# Mutating a minibinder against a bacterial nucleotidyl transferase domain

The surface covered by this 92-residue minibinder was mostly helical: a patch of leucine and isoleucine side chains bordered by acidic residues, an arginine and a tyrosine. It belonged to the target, a bacterial polymerase nucleotidyl transferase domain-containing protein. All structures and outcomes here were computed, not measured by experiment.

Target sequence: MRRALAGNLRDRLFRHRDEVRRIVVEYHAADPRVFGSVARDEATESSDVDLLVDFTPEAGLLDEIGLRLALADLLHADVDVVASDTLRGDLRDRILREAVPV

Starting binder: MKKISLKEFADAVLKRYGRSKISPKDRENFINKLEKLVKEALEKGIIDEEEFDFDEEDEDFDSKLDKILKKLIKNGKKGKLKNYEKLKKLAQ

Folding the sequences together gives this model.
Amino acid sequence: MRRALAGNLRDRLFRHRDEVRRIVVEYHAADPRVFGSVARDEATESSDVDLLVDFTPEAGLLDEIGLRLALADLLHADVDVVASDTLRGDLRDRILREAVPV
Amino acid sequence: MKKISLKEFADAVLKRYGRSKISPKDRENFINKLEKLVKEALEKGIIDEEEFDFDEEDEDFDSKLDKILKKLIKNGKKGKLKNYEKLKKLAQ
Repeated sequence: MRRALAGNLRDRLFRHRDEVRRIVVEYHAADPRVFGSVARDEATESSDVDLLVDFTPEAGLLDEIGLRLALADLLHADVDVVASDTLRGDLRDRILREAVPV
Repeated sequence: MKKISLKEFADAVLKRYGRSKISPKDRENFINKLEKLVKEALEKGIIDEEEFDFDEEDEDFDSKLDKILKKLIKNGKKGKLKNYEKLKKLAQ
């Protein structure tokens, strides 16, 4: 019974994928991908959603803040937003290997 | 009285959301423009002075900070705040 809900946060993320995608575009970003514990299907009720995005040149700190806050409200969870172009080296490779498109 | 100043609010926003490698000049410019944005929002009635009745010791500090930010961003994206666009351009 409870096994079917082990990835509740992951399921919640993907149930809202159309709205997630819409919000991402609204805040001048693209190509949302989840990584971390949600991507590995290891998330708990208190896990953060780790989201990787590509920000357009028009985006600034307020877009990052707004995106984080809007998605947190949508998903009822803490959301961490990482710009893909800030990743380097082994960390970048690990994240890209596990990242799942939303 | 428990009231966060506009400068303290702007500092808190950068501590909570800022990138670690912001130059001192860019940090100061962001703080100054965020202060102008807040002043504009207060003048236009988009936010109330009472929303700043908290400080860093408040149990709901982050929540209250985020509530104000949501209003600024929402109304800025609707074009109601002239200083919103100026602030966006500084956050490279």

Target residues are always marked as such below; all others are the binder's. Initially, Y17 in helix 1 and I73 in helix 3 met target I65, while F30 in helix 2 covered target L61. In helix 4, Y84 and L87 lay against target L62. Each candidate was made from, and compared with, the best design so far, called the parent.

## D to Y at position 66, Y to M at position 84, L to I at position 87

Introducing Y66, M84 and I87 was predicted to lower binding sharply. D66 had rested on target L69, and the other two positions on target L62. The candidate could not be placed reliably, so no new contacts could explain the loss. The starting design remained the parent.

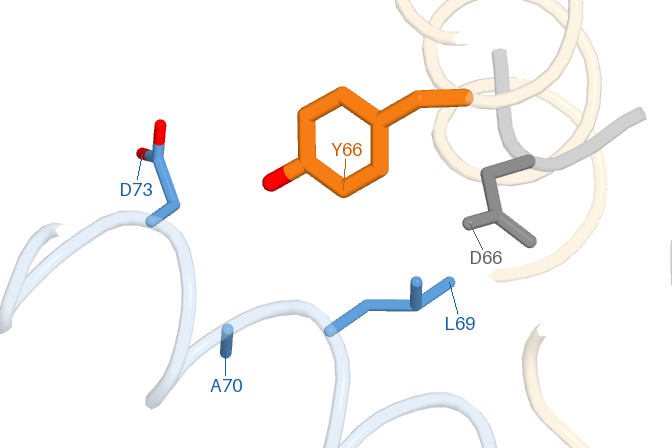
D to Y at position 66, with the old side chain gray, the new one orange, and target L69, A70 and D73 blue. Only one of the repeated predictions is pictured each time, with dashes for its possible hydrogen bonds; the text follows the consensus of the predictions, so the two can differ.

## L to Y at position 14, E to D at position 85

Y14 and D85 were evaluated together, giving a tighter predicted binder than the parent. L14 had grazed target L61, but neither new residue made a lasting contact, suggesting an indirect effect. Y17 now hydrogen-bonded to target R68, and loop residue K21 reached target L61 and replaced R19 in a salt bridge with target E64. Both mutations were carried forward.

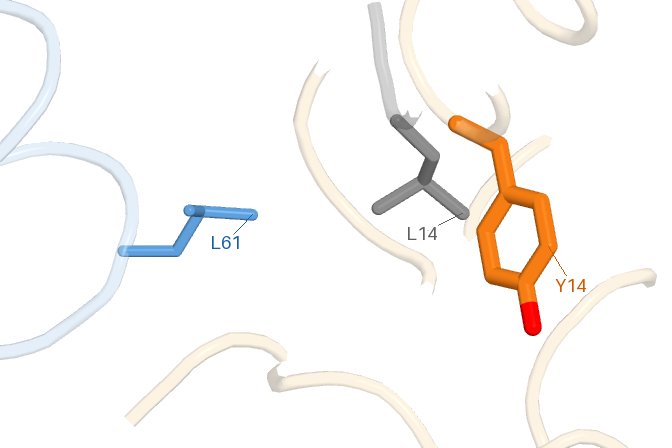
L to Y at position 14, with target L61.

## Y to Q at position 17, D to E at position 66, I to N at position 73

The combination of Q17, E66 and N73 was predicted to be very detrimental and was dropped. Y17 had covered target L61 and I65, I73 target I65 and G66, and D66 had paired with target R68. No dependable placement emerged, though polar amides plausibly made poor partners for this nonpolar patch.

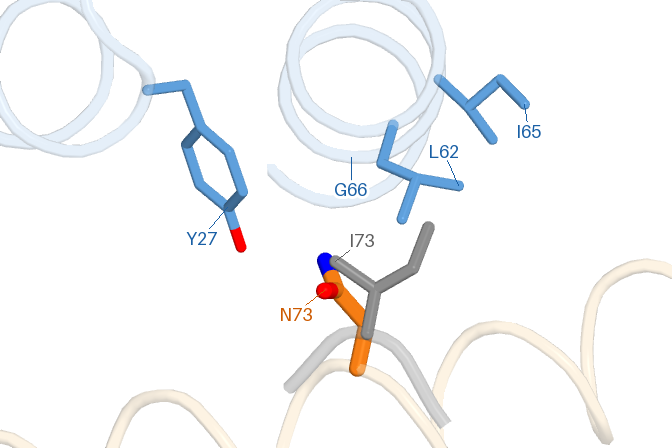
I to N at position 73, overlaid on the parent's pose, with target Y27, L62, I65 and G66.

## K to R at position 77, K to M at position 88, Q to N at position 92

The complex bearing R77, M88 and N92 was predicted to be much looser, so the parent stayed. R77 still lay against target E26 and Y27 but lacked lysine's hydrogen bond to the target E26 backbone. Neutral M88 gave up a salt bridge with target D63, and the shorter N92 lost a hydrogen bond to the target E58 backbone. Any of these losses could have mattered.

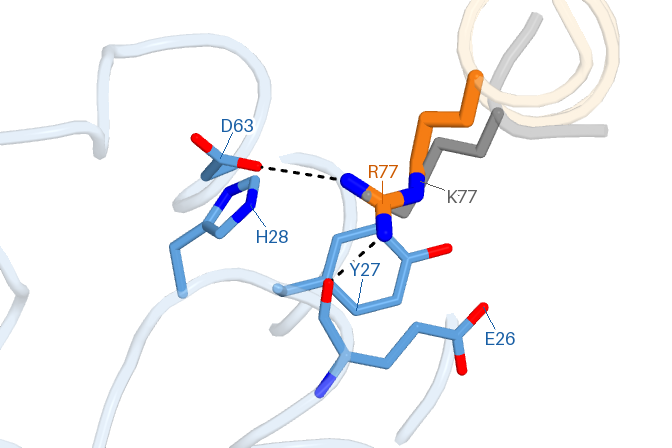
K to R at position 77, with target E26, Y27, H28 and D63.

## F to E at position 30, I to L at position 73

Predicted affinity with E30 and L73 was greatly reduced, and neither was kept. The binder shifted, although L73 preserved the contacts with target I65 and G66. E30 only brushed target L61, which F30 had covered; putting a charge beside that leucine may have been costly.

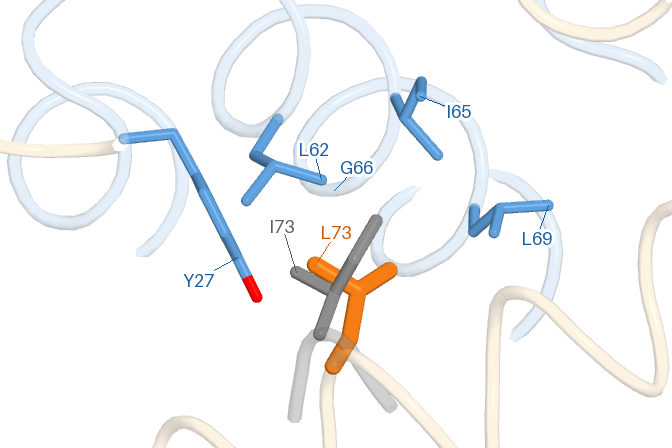
I to L at position 73, with target Y27, L62, I65, G66 and L69.

## K to Y at position 70, Y to E at position 84, K to Y at position 88

Introducing Y70, E84 and Y88 lowered modelled binding substantially. The new tyrosines made contact, but the lysines' salt bridges to target D73 and D63 disappeared, and E84 set a carboxylate against nonpolar target L62. The binder also moved, leaving the blame hard to assign. The parent stood.

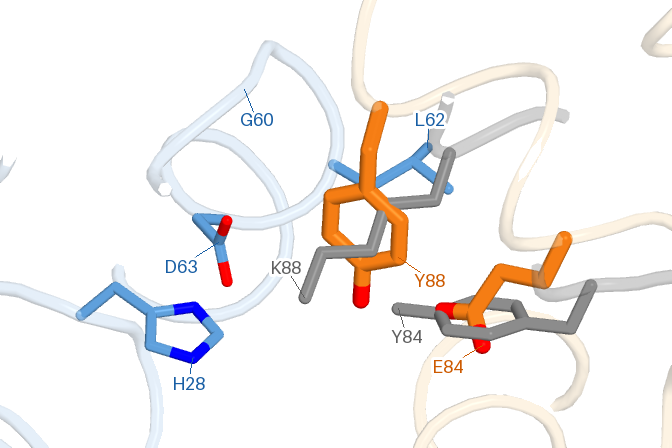
K to Y at position 88 and Y to E at position 84, with target H28, G60, L62 and D63.

## Y to I at position 84

Evaluated alone, I84 gave a far looser predicted binder and was rejected. It still met target L62, but the binder shifted, and Y17 and D66 lost their polar bonds to target R68. Hydrophobicity alone was apparently insufficient: a short, branched side chain may have seated helix 4 differently from a flat ring.

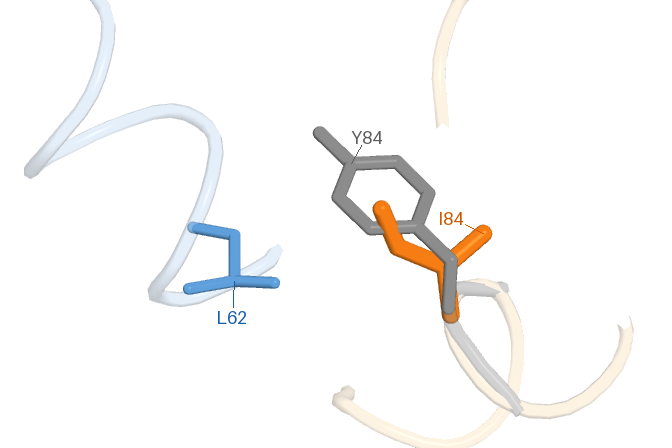
Y to I at position 84, with target L62 and the parent overlaid on the new pose.

## K to H at position 88

Histidine at position 88 was predicted to benefit binding. K88 had touched target L62 and paired with target D63, whereas H88 hydrogen-bonded to the target E58 backbone. K77 took over the salt bridge with target D63, perhaps making the lysine at 88 dispensable. This candidate became the parent.

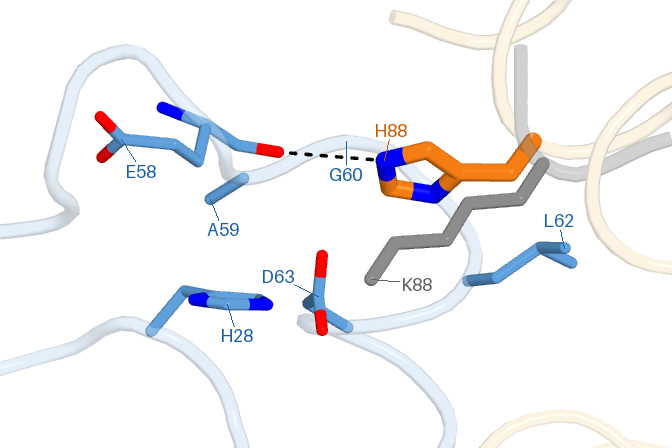
K to H at position 88, with target H28, E58, A59, G60, L62 and D63.

## R to W at position 16, G to L at position 18

The complex bearing W16 and L18 was modelled as much looser, and both were discarded. W16 removed a positive charge near target R68 but found no stable contact. L18 reached target L61 and I65, where glycine had offered little. These seemingly helpful changes did not explain the result.

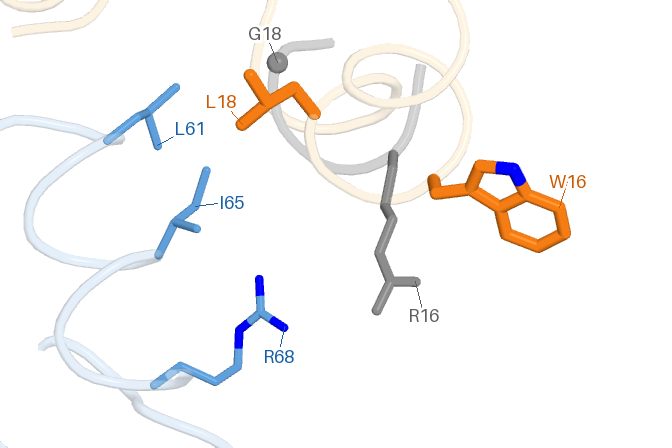
R to W at position 16 and G to L at position 18, with target L61, I65 and R68.

## G to I at position 18, K to Y at position 21

Computed affinity with I18 and Y21 fell steeply, leaving the parent in place. I18 settled against target L61, while Y21 left that leucine and replaced lysine's salt bridge to target E64 with a hydrogen bond. A91 also lost its backbone hydrogen bond to target L61. These losses may have outweighed the added packing.

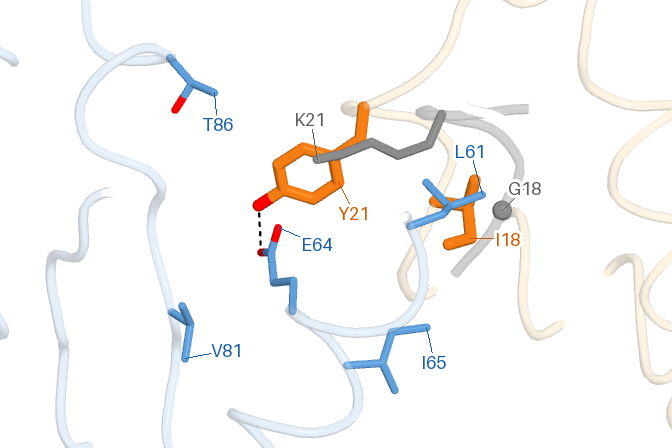
K to Y at position 21 and G to I at position 18, with target L61, E64, I65, V81 and T86.

## G to I at position 18, K to L at position 70, H to K at position 88

Introducing I18 and L70 while restoring K88 was predicted to raise binding. I18 again covered target L61. L70 gave up the salt bridge with target D73 but lay across target L69, A70 and D73, while K88 only skimmed target L62 and D63. Broader nonpolar contact plausibly compensated for the lost polar bonds, though no mutation was isolated. All three entered the new parent.

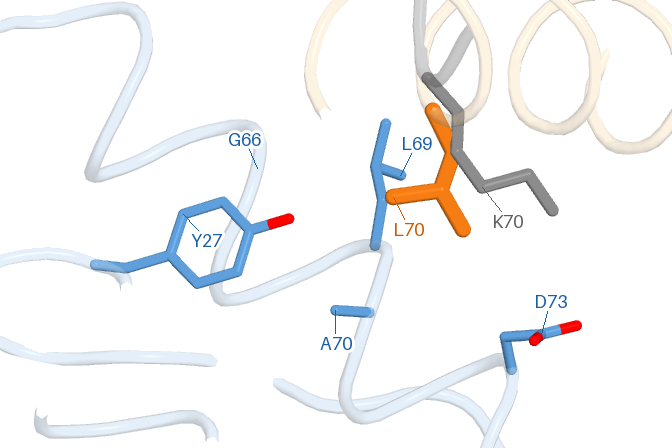
K to L at position 70, with target Y27, G66, L69, A70 and D73.

## K to T at position 77

T77 was evaluated next, and the candidate was predicted to bind about as tightly as the parent, which was retained. The short threonine touched only target E26, losing lysine's hydrogen bond there and its contacts with target Y27 and D63. K88 picked up the salt bridge to target D63, possibly cushioning the loss.

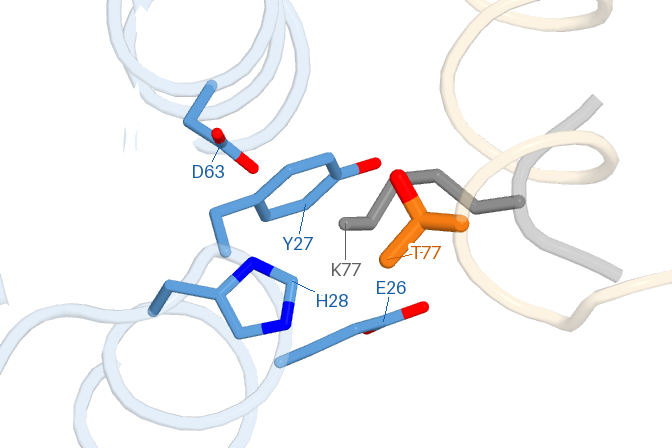
K to T at position 77, with target E26, Y27, H28 and D63.

## R to K at position 16, S to E at position 63

Together, K16 and E63 were predicted to be roughly neutral and were not adopted. Neither held a target contact. The close approach of R16 to the like-charged target R68 vanished, but so did Y17's hydrogen bond to that residue, so the effects may have cancelled.

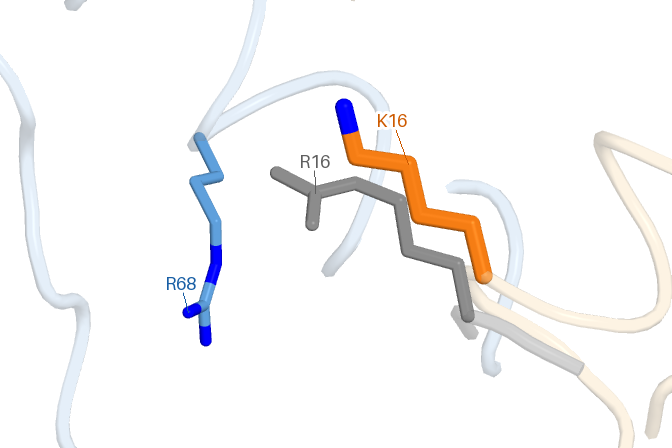
R to K at position 16, with target R68.

## I to G at position 18, D to S at position 48, L to K at position 70

The complex bearing G18, S48 and K70 was predicted to be looser, so the parent stayed. Glycine largely uncovered target L61, and K70 regained its salt bridge with target D73 but lost target A70. Loop position 48 had no persistent contact either way. This supported the value of I18 and L70 as a pair, although S48 could have contributed.

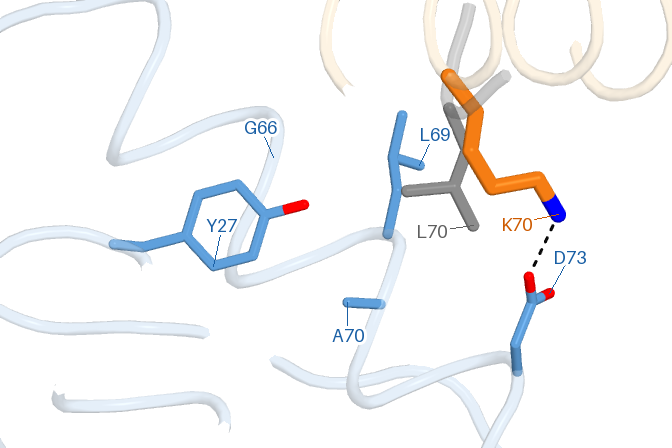
L to K at position 70, with target Y27, G66, L69, A70 and D73.

## K to L at position 21, L to M at position 87

Expected affinity with L21 and M87 was much reduced, and both were dropped. The positions still met target L61 and L62, respectively, so their own contacts explained little. Elsewhere, hydrogen bonds from Y17 to target R68 and from A91 to target L61 disappeared, perhaps reflecting a poorer fit.

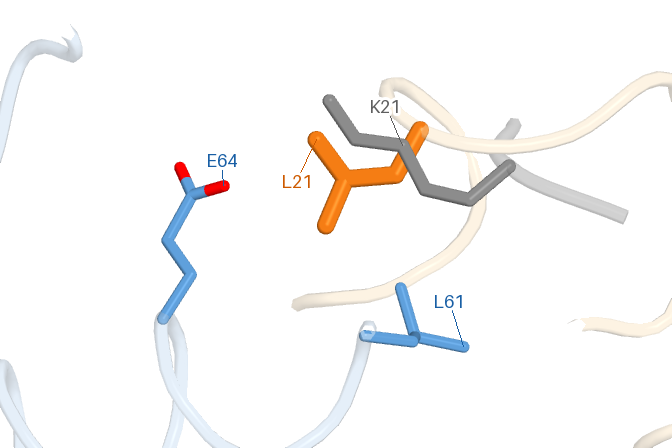
K to L at position 21, with target L61 and E64.

## K to E at position 44, G to W at position 76

Introducing E44 and W76 was predicted to weaken binding greatly, and neither was kept. Neither position engaged the target steadily before or after, yet K77 lost packing with target E26, and A91 its hydrogen bond to target L61. Bulky tryptophan may have disturbed the packing of helix 3.

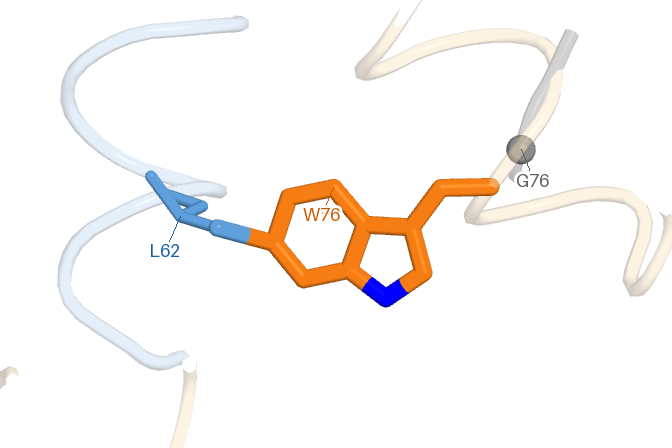
G to W at position 76, with target L62.

## R to E at position 16, K to N at position 74

Evaluating E16 with N74 gave a far looser predicted binder, which was set aside. R16 had sat near target R68, and K74 had grazed target Y27 and D73. Reversing the charge might have created an attraction, but no reliable complex emerged, and the cause remained unclear.

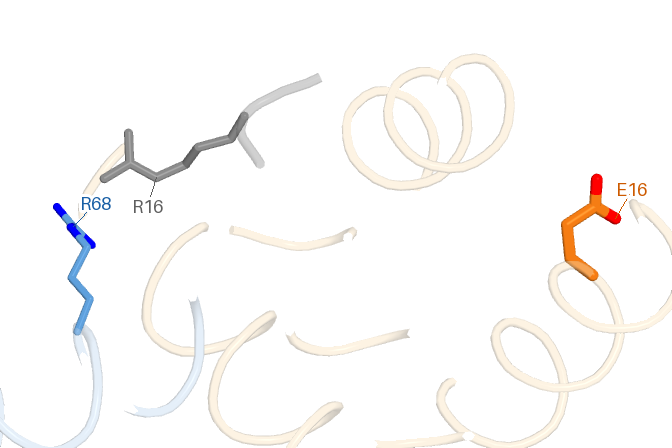
R to E at position 16, overlaid on the parent's pose, with target R68.

## L to F at position 70

Phenylalanine at position 70 was predicted to be about neutral. Like leucine, it covered target L69, A70 and D73, suggesting that this site accepted a larger nonpolar group without rewarding it. The parent kept L70.

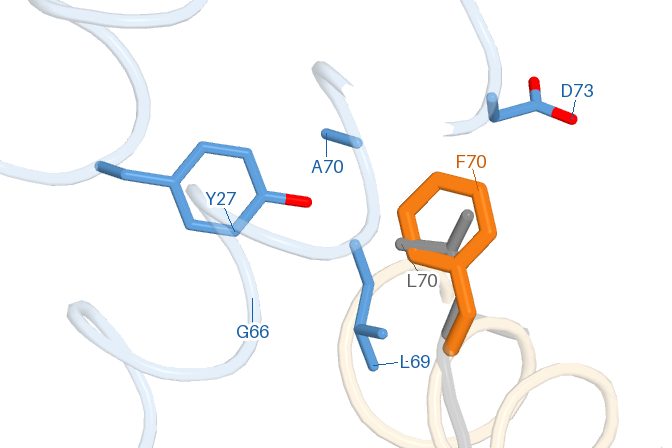
L to F at position 70, with target Y27, G66, L69, A70 and D73.

## D to P at position 66, Y to F at position 84

The complex bearing P66 and F84 was predicted to be about as tight as the parent's, and neither was adopted. P66 still met target L69, and F84 target L62, while Y17 traded its hydrogen bond to target R68 for packing. The ring at 84 thus seemed more important than its hydroxyl.

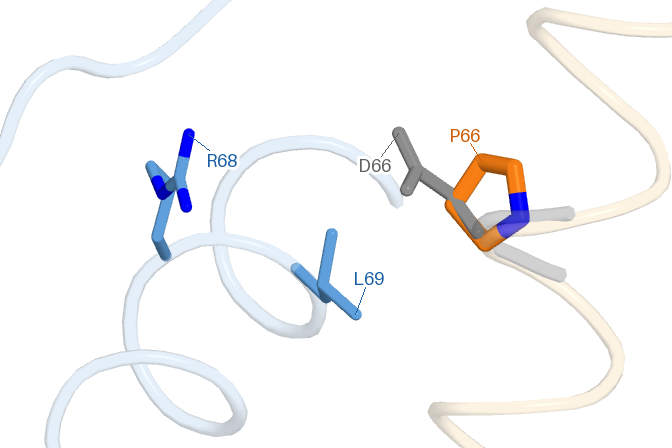
D to P at position 66, with target R68 and L69.

## The resulting design

The best design was the candidate that introduced I18 and L70 while restoring K88, and its predicted binding was far better than the starting binder's. Its net mutations were L to Y at position 14, G to I at position 18, K to L at position 70 and E to D at position 85.

Final binder: MKKISLKEFADAVYKRYIRSKISPKDRENFINKLEKLVKEALEKGIIDEEEFDFDEEDEDFDSKLDKILLKLIKNGKKGKLKNYDKLKKLAQ

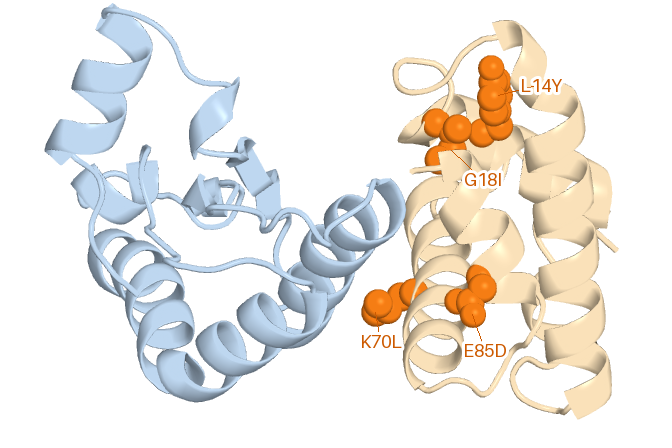
The whole final complex, with the target pale blue, the binder pale orange and side chains differing from the start as orange spheres.

## What this target wanted from a binder

The predictions favored nonpolar coverage of target L61, L62, I65 and L69. I18 covered target L61, Y17 and I73 met target I65, and either leucine or phenylalanine at 70 suited target L69 and A70. Target L62 was best served by an aromatic ring at 84, alongside L87.

Polar contacts appeared more flexible: lysine at either 77 or 88 could pair with target D63, and Y17's hydrogen bond to target R68 was sometimes lost without evident cost. A91's backbone hydrogen bond to target L61 seemed worth preserving, since several much poorer candidates lacked it.

The predictions disfavored isoleucine at 84. Less certainly, because the mutations came in groups, they argued against polar or charged replacements at 17, 30, 73 and 84, against replacing K21, and against bulk at 76.